Side chains for a minibinder against PrtN

The surface this binder covers on PrtN, a pyocin activator protein from Gammaproteobacteria, is built mainly of strands and loops, with leucine, phenylalanine and methionine side chains lying among polar groups. The 88-residue minibinder meets it with helices 1 and 3. All structures and binding outcomes here come from computation, and none from measurement.

Target sequence: MKKKQENTVTMTHHILLAQFSNRLLIPVEELAESYLGIAVNTAKRKAKSNELPFPCFKMGMSQKSPYVVHLVELVKYIDKRTNEARGLWNEYQYR

Starting binder: SEEEAEVKALNKRDEASAGILWFVNENASKMSKEAKLSKLKGALPELQEVLKEMKQEKHLTDEDKQALRNLKMVVEAVELQIKLVAAQ

Co-folded model of the target and the binder:
Amino acid sequence: MKKKQENTVTMTHHILLAQFSNRLLIPVEELAESYLGIAVNTAKRKAKSNELPFPCFKMGMSQKSPYVVHLVELVKYIDKRTNEARGLWNEYQYR
Amino acid sequence: SEEEAEVKALNKRDEASAGILWFVNENASKMSKEAKLSKLKGALPELQEVLKEMKQEKHLTDEDKQALRNLKMVVEAVELQIKLVAAQ
Repeated sequence: MKKKQENTVTMTHHILLAQFSNRLLIPVEELAESYLGIAVNTAKRKAKSNELPFPCFKMGMSQKSPYVVHLVELVKYIDKRTNEARGLWNEYQYR
Repeated sequence: SEEEAEVKALNKRDEASAGILWFVNENASKMSKEAKLSKLKGALPELQEVLKEMKQEKHLTDEDKQALRNLKMVVEAVELQIKLVAAQ
């Protein structure tokens, strides 16, 4: 049974929904410093060039439309980073 | 050209469907689960059809190619959004 993976994703979904007021599309500007550790303008440039570690897109063709990230992609990113760290930690436990 | 007009029509359909997603996003705390699902499930087939038709276009500008990449991400996001809302 793969309960730990499902629980982590479910818990992360609930926490992020609460943090972002049930919004599912989050402007990249809101993620830049907190989740990426980069300046807002750097995050916007990387969003345009598809260089962020999660998919982002514009909702329409307007130049003024922000790049957004679907909340589930942010959850996937967090889960991926967590799984990578757990895997590395496990390897060191059996050295 | 006919190709430019065809792509412009596809972009308009894409933008109209994206408006539905933005509406759900801006009103998420005020909408019932069923209302959110109805809007999302209603938008998905049109987005999928626009994606299919845009992939068949042979002479896309760089701007249109970027729109196509964004549309692929929008379709995947809507599919996931439906699952997330259904699980609430």

Each step changes the incumbent, the best binder so far, and carries forward only if it ranks higher.

How does phenylalanine in place of Asp14 rate for binding? Beneficial, by prediction, and it carries forward. The aspartate on helix 1 has no steady partner, whereas the ring lies against the target's Met59, Gly60 and Met61. A nonpolar face probably suits this methionine-rich loop better than a charge does.

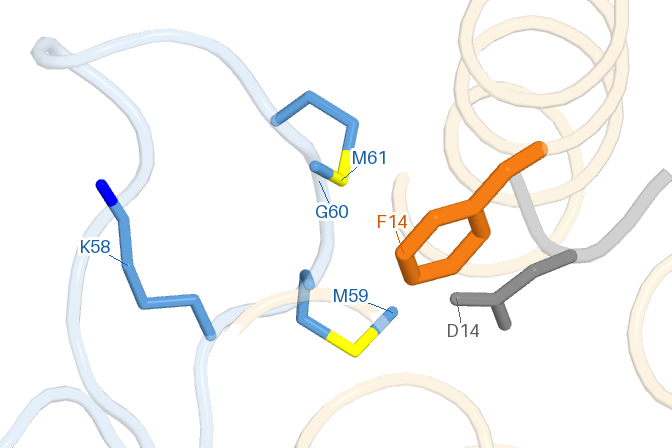
Phenylalanine (orange) in place of Asp14 (gray), with target residues Lys58 to Met61 in blue. Only one of the repeated predictions is pictured each time, with dashes for its possible hydrogen bonds; only those that persist from model to model count as bonds in the text.

How do phenylalanine in place of Leu21 and tyrosine in place of Leu80 look? Poor; modelled binding deteriorates. Phe21 adds the target's Leu25, and Tyr80 keeps the target's His70 and Val72, but binder Met73 and Ala77 lose contacts. The extra bulk may unseat helix 3.

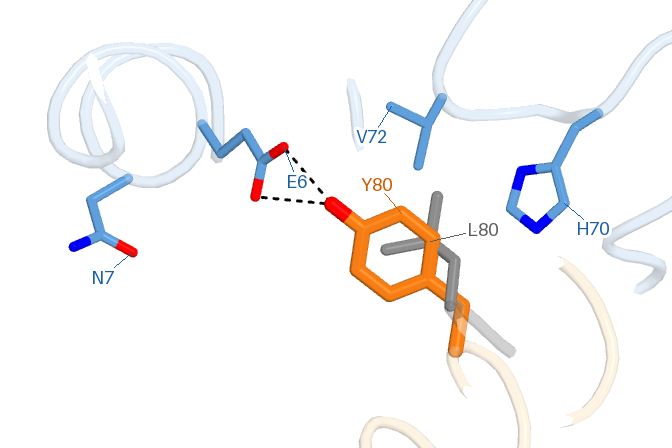
Tyrosine in place of Leu80, near the target's His70 and Val72.

What is the outcome of glutamine in place of Asn25 and glutamate in place of Asn70? A large predicted reduction, with no reliable placement of the binder. Asn25 hydrogen-bonds to the backbone of the target's Leu24 and Leu25, while Asn70 touches its Lys58. A longer amide might overshoot those bonds, though either change could be responsible.

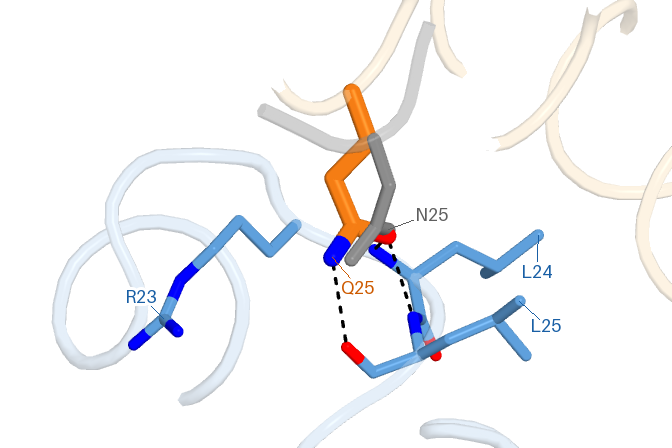
Glutamine in place of Asn25, with the target's Arg23, Leu24 and Leu25.

Would a variant with isoleucine in place of Asn70 and valine in place of Met73 bind less well than the incumbent? Yes, far less well by prediction, and its bound position is uncertain. Met73 spans the target's Pro55, Cys56 and Phe57. Valine may fall short, and both replacements branch near the backbone, which helices generally dislike.

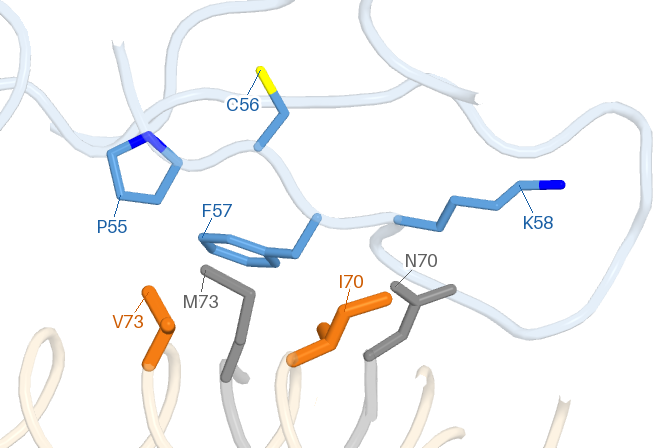
Isoleucine and valine in place of Asn70 and Met73, with target residues Pro55 to Lys58.

How does tryptophan in place of Val74 rate? Harmful to computed binding. The valine on helix 3 sits against the target's Phe57 and Met59. Tryptophan adds the target's Leu25 and hydrogen bonds to its backbone, but binder Leu21, Trp22 and Met73 lose contacts, suggesting that the ring crowds the interface.

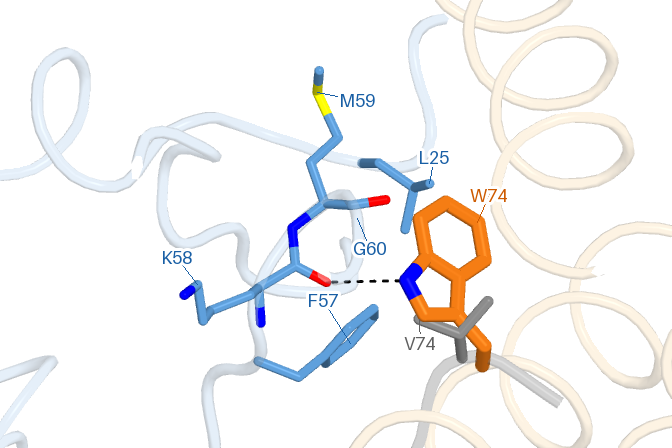
Tryptophan in place of Val74, with the target's Leu25, Phe57, Lys58 and Met59.

How does histidine in place of Leu80 look? Unremarkable, with predicted binding about unchanged, so leucine stays. Leucine rests on the target's His70 and Val72, while histidine only grazes the former. Close packing here seems dispensable.

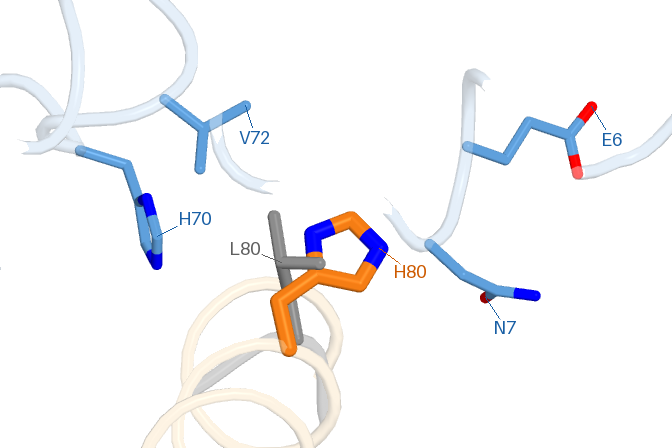
Histidine in place of Leu80, near the target's His70 and Val72.

What comes of methionine in place of Asn70 and tryptophan in place of Gln81? A large drop in modelled binding, with no dependable structure for the complex. Gln81 lies among the target's Leu24, Leu25 and His70, where tryptophan may not fit, but the changes cannot be judged separately.

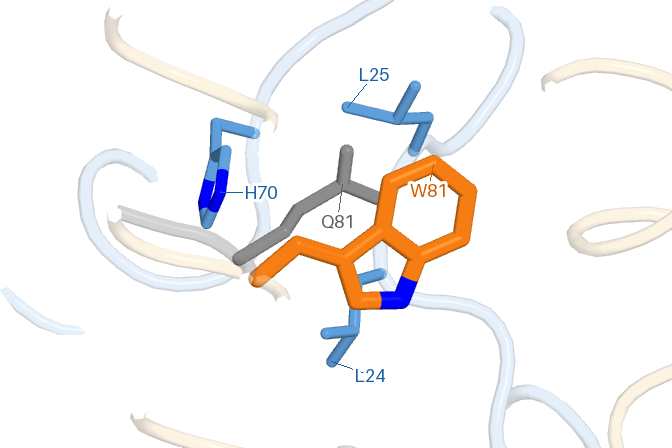
Tryptophan in place of Gln81, with the target's Leu24, Leu25 and His70.

Would aspartate in place of Glu15 and methionine in place of Gln81 weaken binding? No, the variant is predicted to bind better and becomes the incumbent. Asp15 keeps the hydrogen bond to the target's Met61 backbone and adds contact with its Gly60. Met81 leaves the target's His70 but stays on its Leu24 and Leu25, plausibly good partners for a nonpolar chain. Either change may contribute.

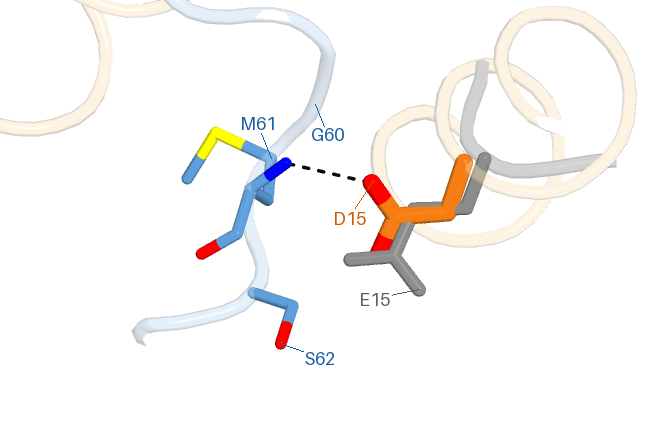
Aspartate in place of Glu15, beside the target's Gly60, Met61 and Ser62.

How do aspartate in place of Asn70 and isoleucine in place of Val85 rate? Beneficial in the prediction, and both are kept. Asp70 retains the hydrogen bond to the target's Lys58 backbone and also meets its Phe57. Ile85 settles against the target's Leu24, which valine only brushes. The longer reach may help, as may an acid near lysine.

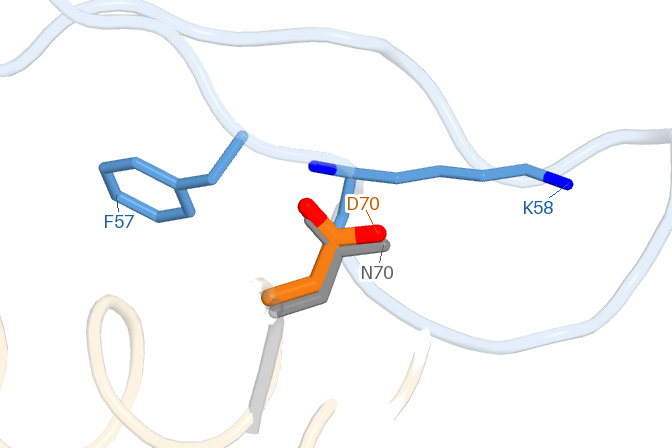
Aspartate in place of Asn70, beside the target's Phe57 and Lys58.

How do arginine in place of Ala9 and valine in place of Leu21 look? Promising: computed binding improves, and both join the incumbent. Position 9 has no steady contact either way, and Val21 keeps the target's Met59 while giving up its Leu25. Binder Asp15 gains a hydrogen bond to the target's Ser62 backbone, but the contacts do not clearly explain the improvement.

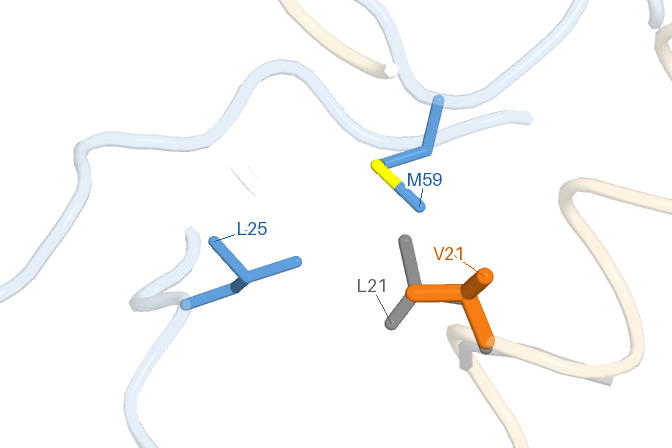
Valine in place of Leu21, with the target's Leu25 and Met59.

What is the outcome of arginine in place of Glu6 and methionine in place of Trp22? No meaningful shift is predicted, so neither is kept. Position 6 stays off the interface. Trp22 covers the target's Pro27, Pro66 and Val68, while methionine meets its Met59 and Val68, perhaps an even trade of nonpolar contacts.

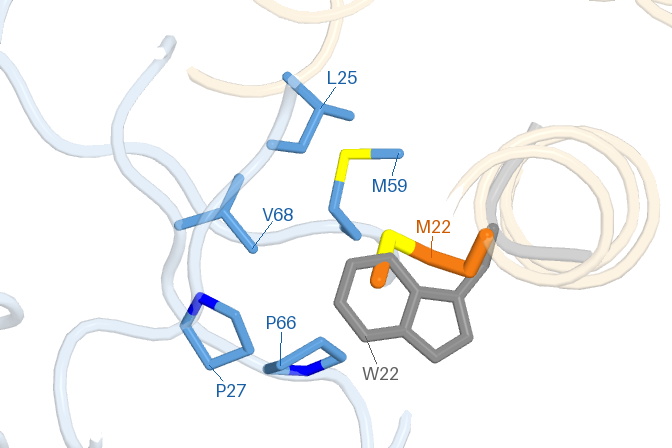
Methionine in place of Trp22, with the target's Pro27, Met59, Pro66 and Val68.

Would the variant with phenylalanine in place of Leu80 bind less well than the incumbent? Yes, less well, as modelled. The ring meets the same target residues, His70 and Val72, while binder Met73 loses the target's Pro55. That loss also accompanies tyrosine here, suggesting that large rings nudge helix 3.

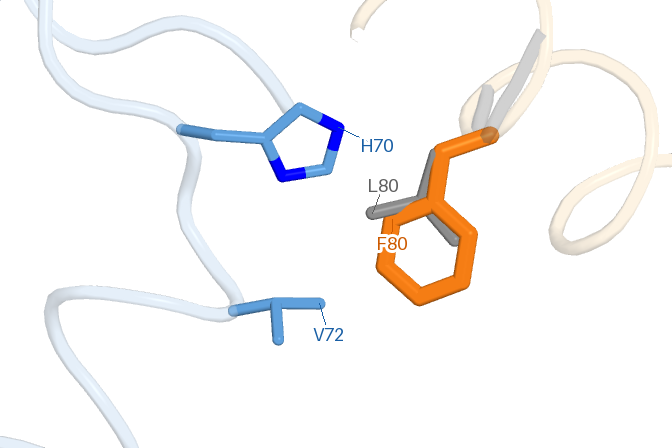
Phenylalanine in place of Leu80, beside the target's His70 and Val72.

How do leucine in place of Ala18 and aspartate in place of Asn25 rate? Very harmful to predicted binding. Leu18 still touches the target's Met59 and Asp25 keeps the backbone hydrogen bonds, but binder Phe14 and Asp15 lose the target's Gly60, and the bond to its Ser62 goes too. Leucine may displace that loop, or burying aspartate's charge may be costly.

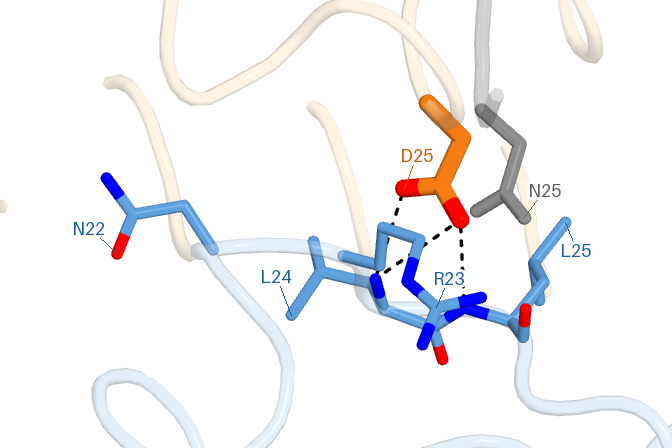
Aspartate in place of Asn25, with target residues Asn22 to Leu25.

How do aspartate in place of Phe14 and valine in place of Ile85 look? Very poor; expected binding falls sharply. Both restore starting residues, leaving only glancing contact with the target's Gly60 and Leu24, respectively. Binder Asp70 also loses its hydrogen bond. Thinner nonpolar packing is a likely cause.

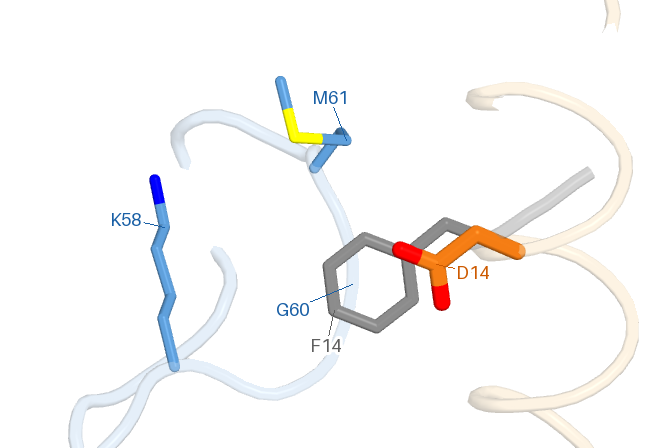
Aspartate in place of Phe14, near the target's Lys58, Gly60 and Met61.

What comes of tryptophan in place of Asp70? No real shift in computed binding, and aspartate stays. The ring keeps the target's Phe57 and Lys58 and adds its Met61 and Tyr67, but forfeits the backbone hydrogen bond. These effects may cancel.

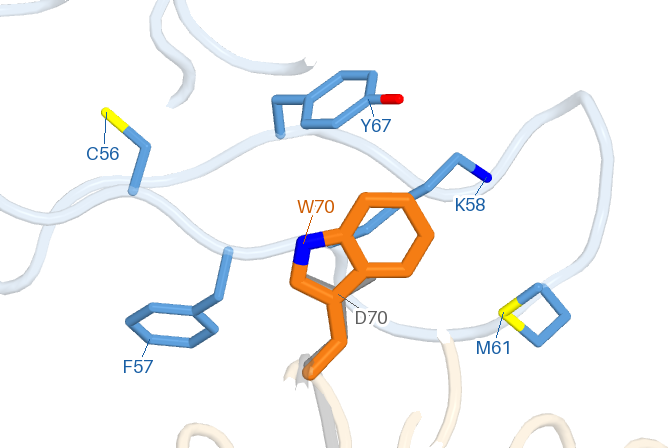
Tryptophan in place of Asp70, with the target's Phe57, Lys58, Met61 and Tyr67.

Would arginine in place of Lys65 weaken binding? No, it is predicted to do about as well, and the incumbent stands. Both side chains are positive, and neither steadily touches the target from this spot on helix 3.

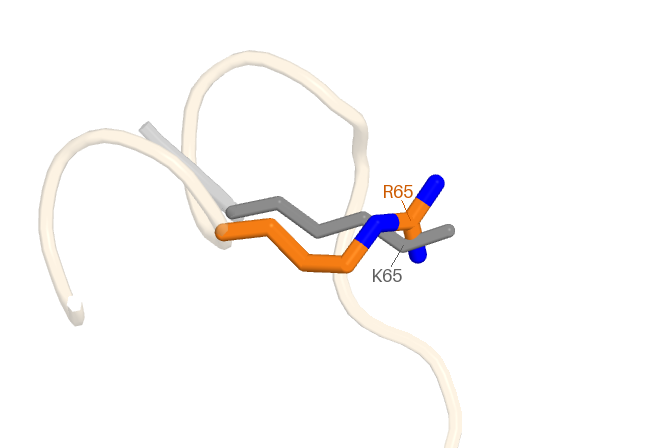
Arginine in place of Lys65, with no target residue near enough to draw.

How does leucine in place of Ala77 rate? Very harmful, by prediction. Alanine sits against the target's Phe57. Leucine also reaches its His70, but binder Met73 and Asp15 lose contacts. The gap probably holds only a small side chain without shifting the binder.

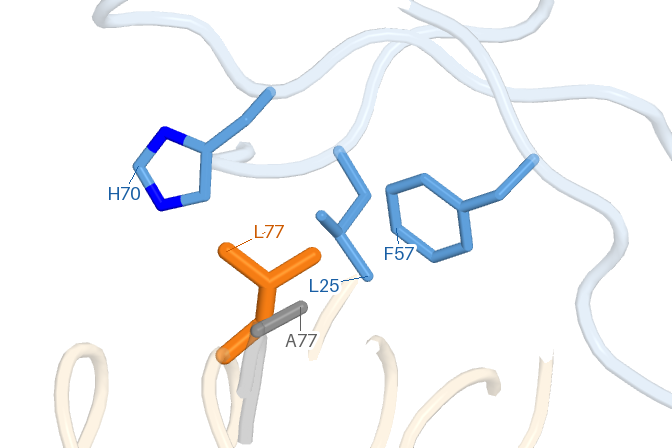
Leucine in place of Ala77, with the target's Leu25, Phe57 and His70.

The best design overall carries Arg9, Phe14, Asp15, Val21, Asp70, Met81 and Ile85. It is predicted to bind far better than the start, with a confidently modelled interface.

Final binder: SEEEAEVKRLNKRFDASAGIVWFVNENASKMSKEAKLSKLKGALPELQEVLKEMKQEKHLTDEDKQALRDLKMVVEAVELMIKLIAAQ

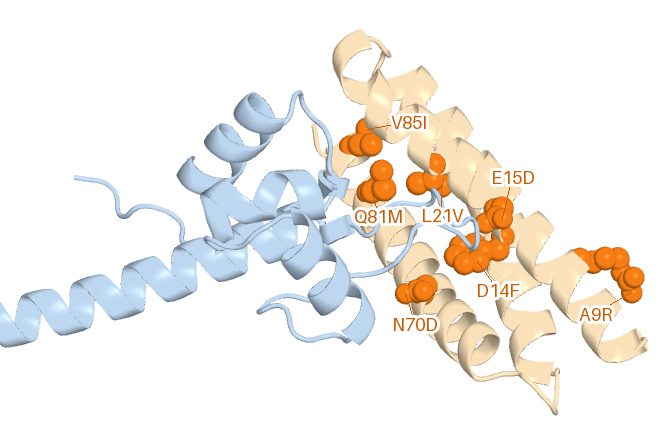
The final complex, with the target pale blue, the binder pale orange and side chains that differ from the start as orange spheres.

On helix 1, the predictions favor phenylalanine at 14 against the target's methionine-rich loop. Alongside it, the best design uses a short hydrogen-bond acceptor at 15, alanine at 18, nonpolar residues at 21 and 22, and asparagine at 25 against the target's backbone, though the evidence for these comes from paired changes.

On helix 3, they favor compact nonpolar side chains at 74 and 77 over the target's Phe57. Paired changes also support methionine at 73, and methionine at 81 with isoleucine at 85 around the target's Leu24. Position 70 accepts either a hydrogen-bonding aspartate or a broad tryptophan. The main thing to avoid is extra bulk where the helix already lies close: tryptophan at 74, leucine at 77 or phenylalanine at 80.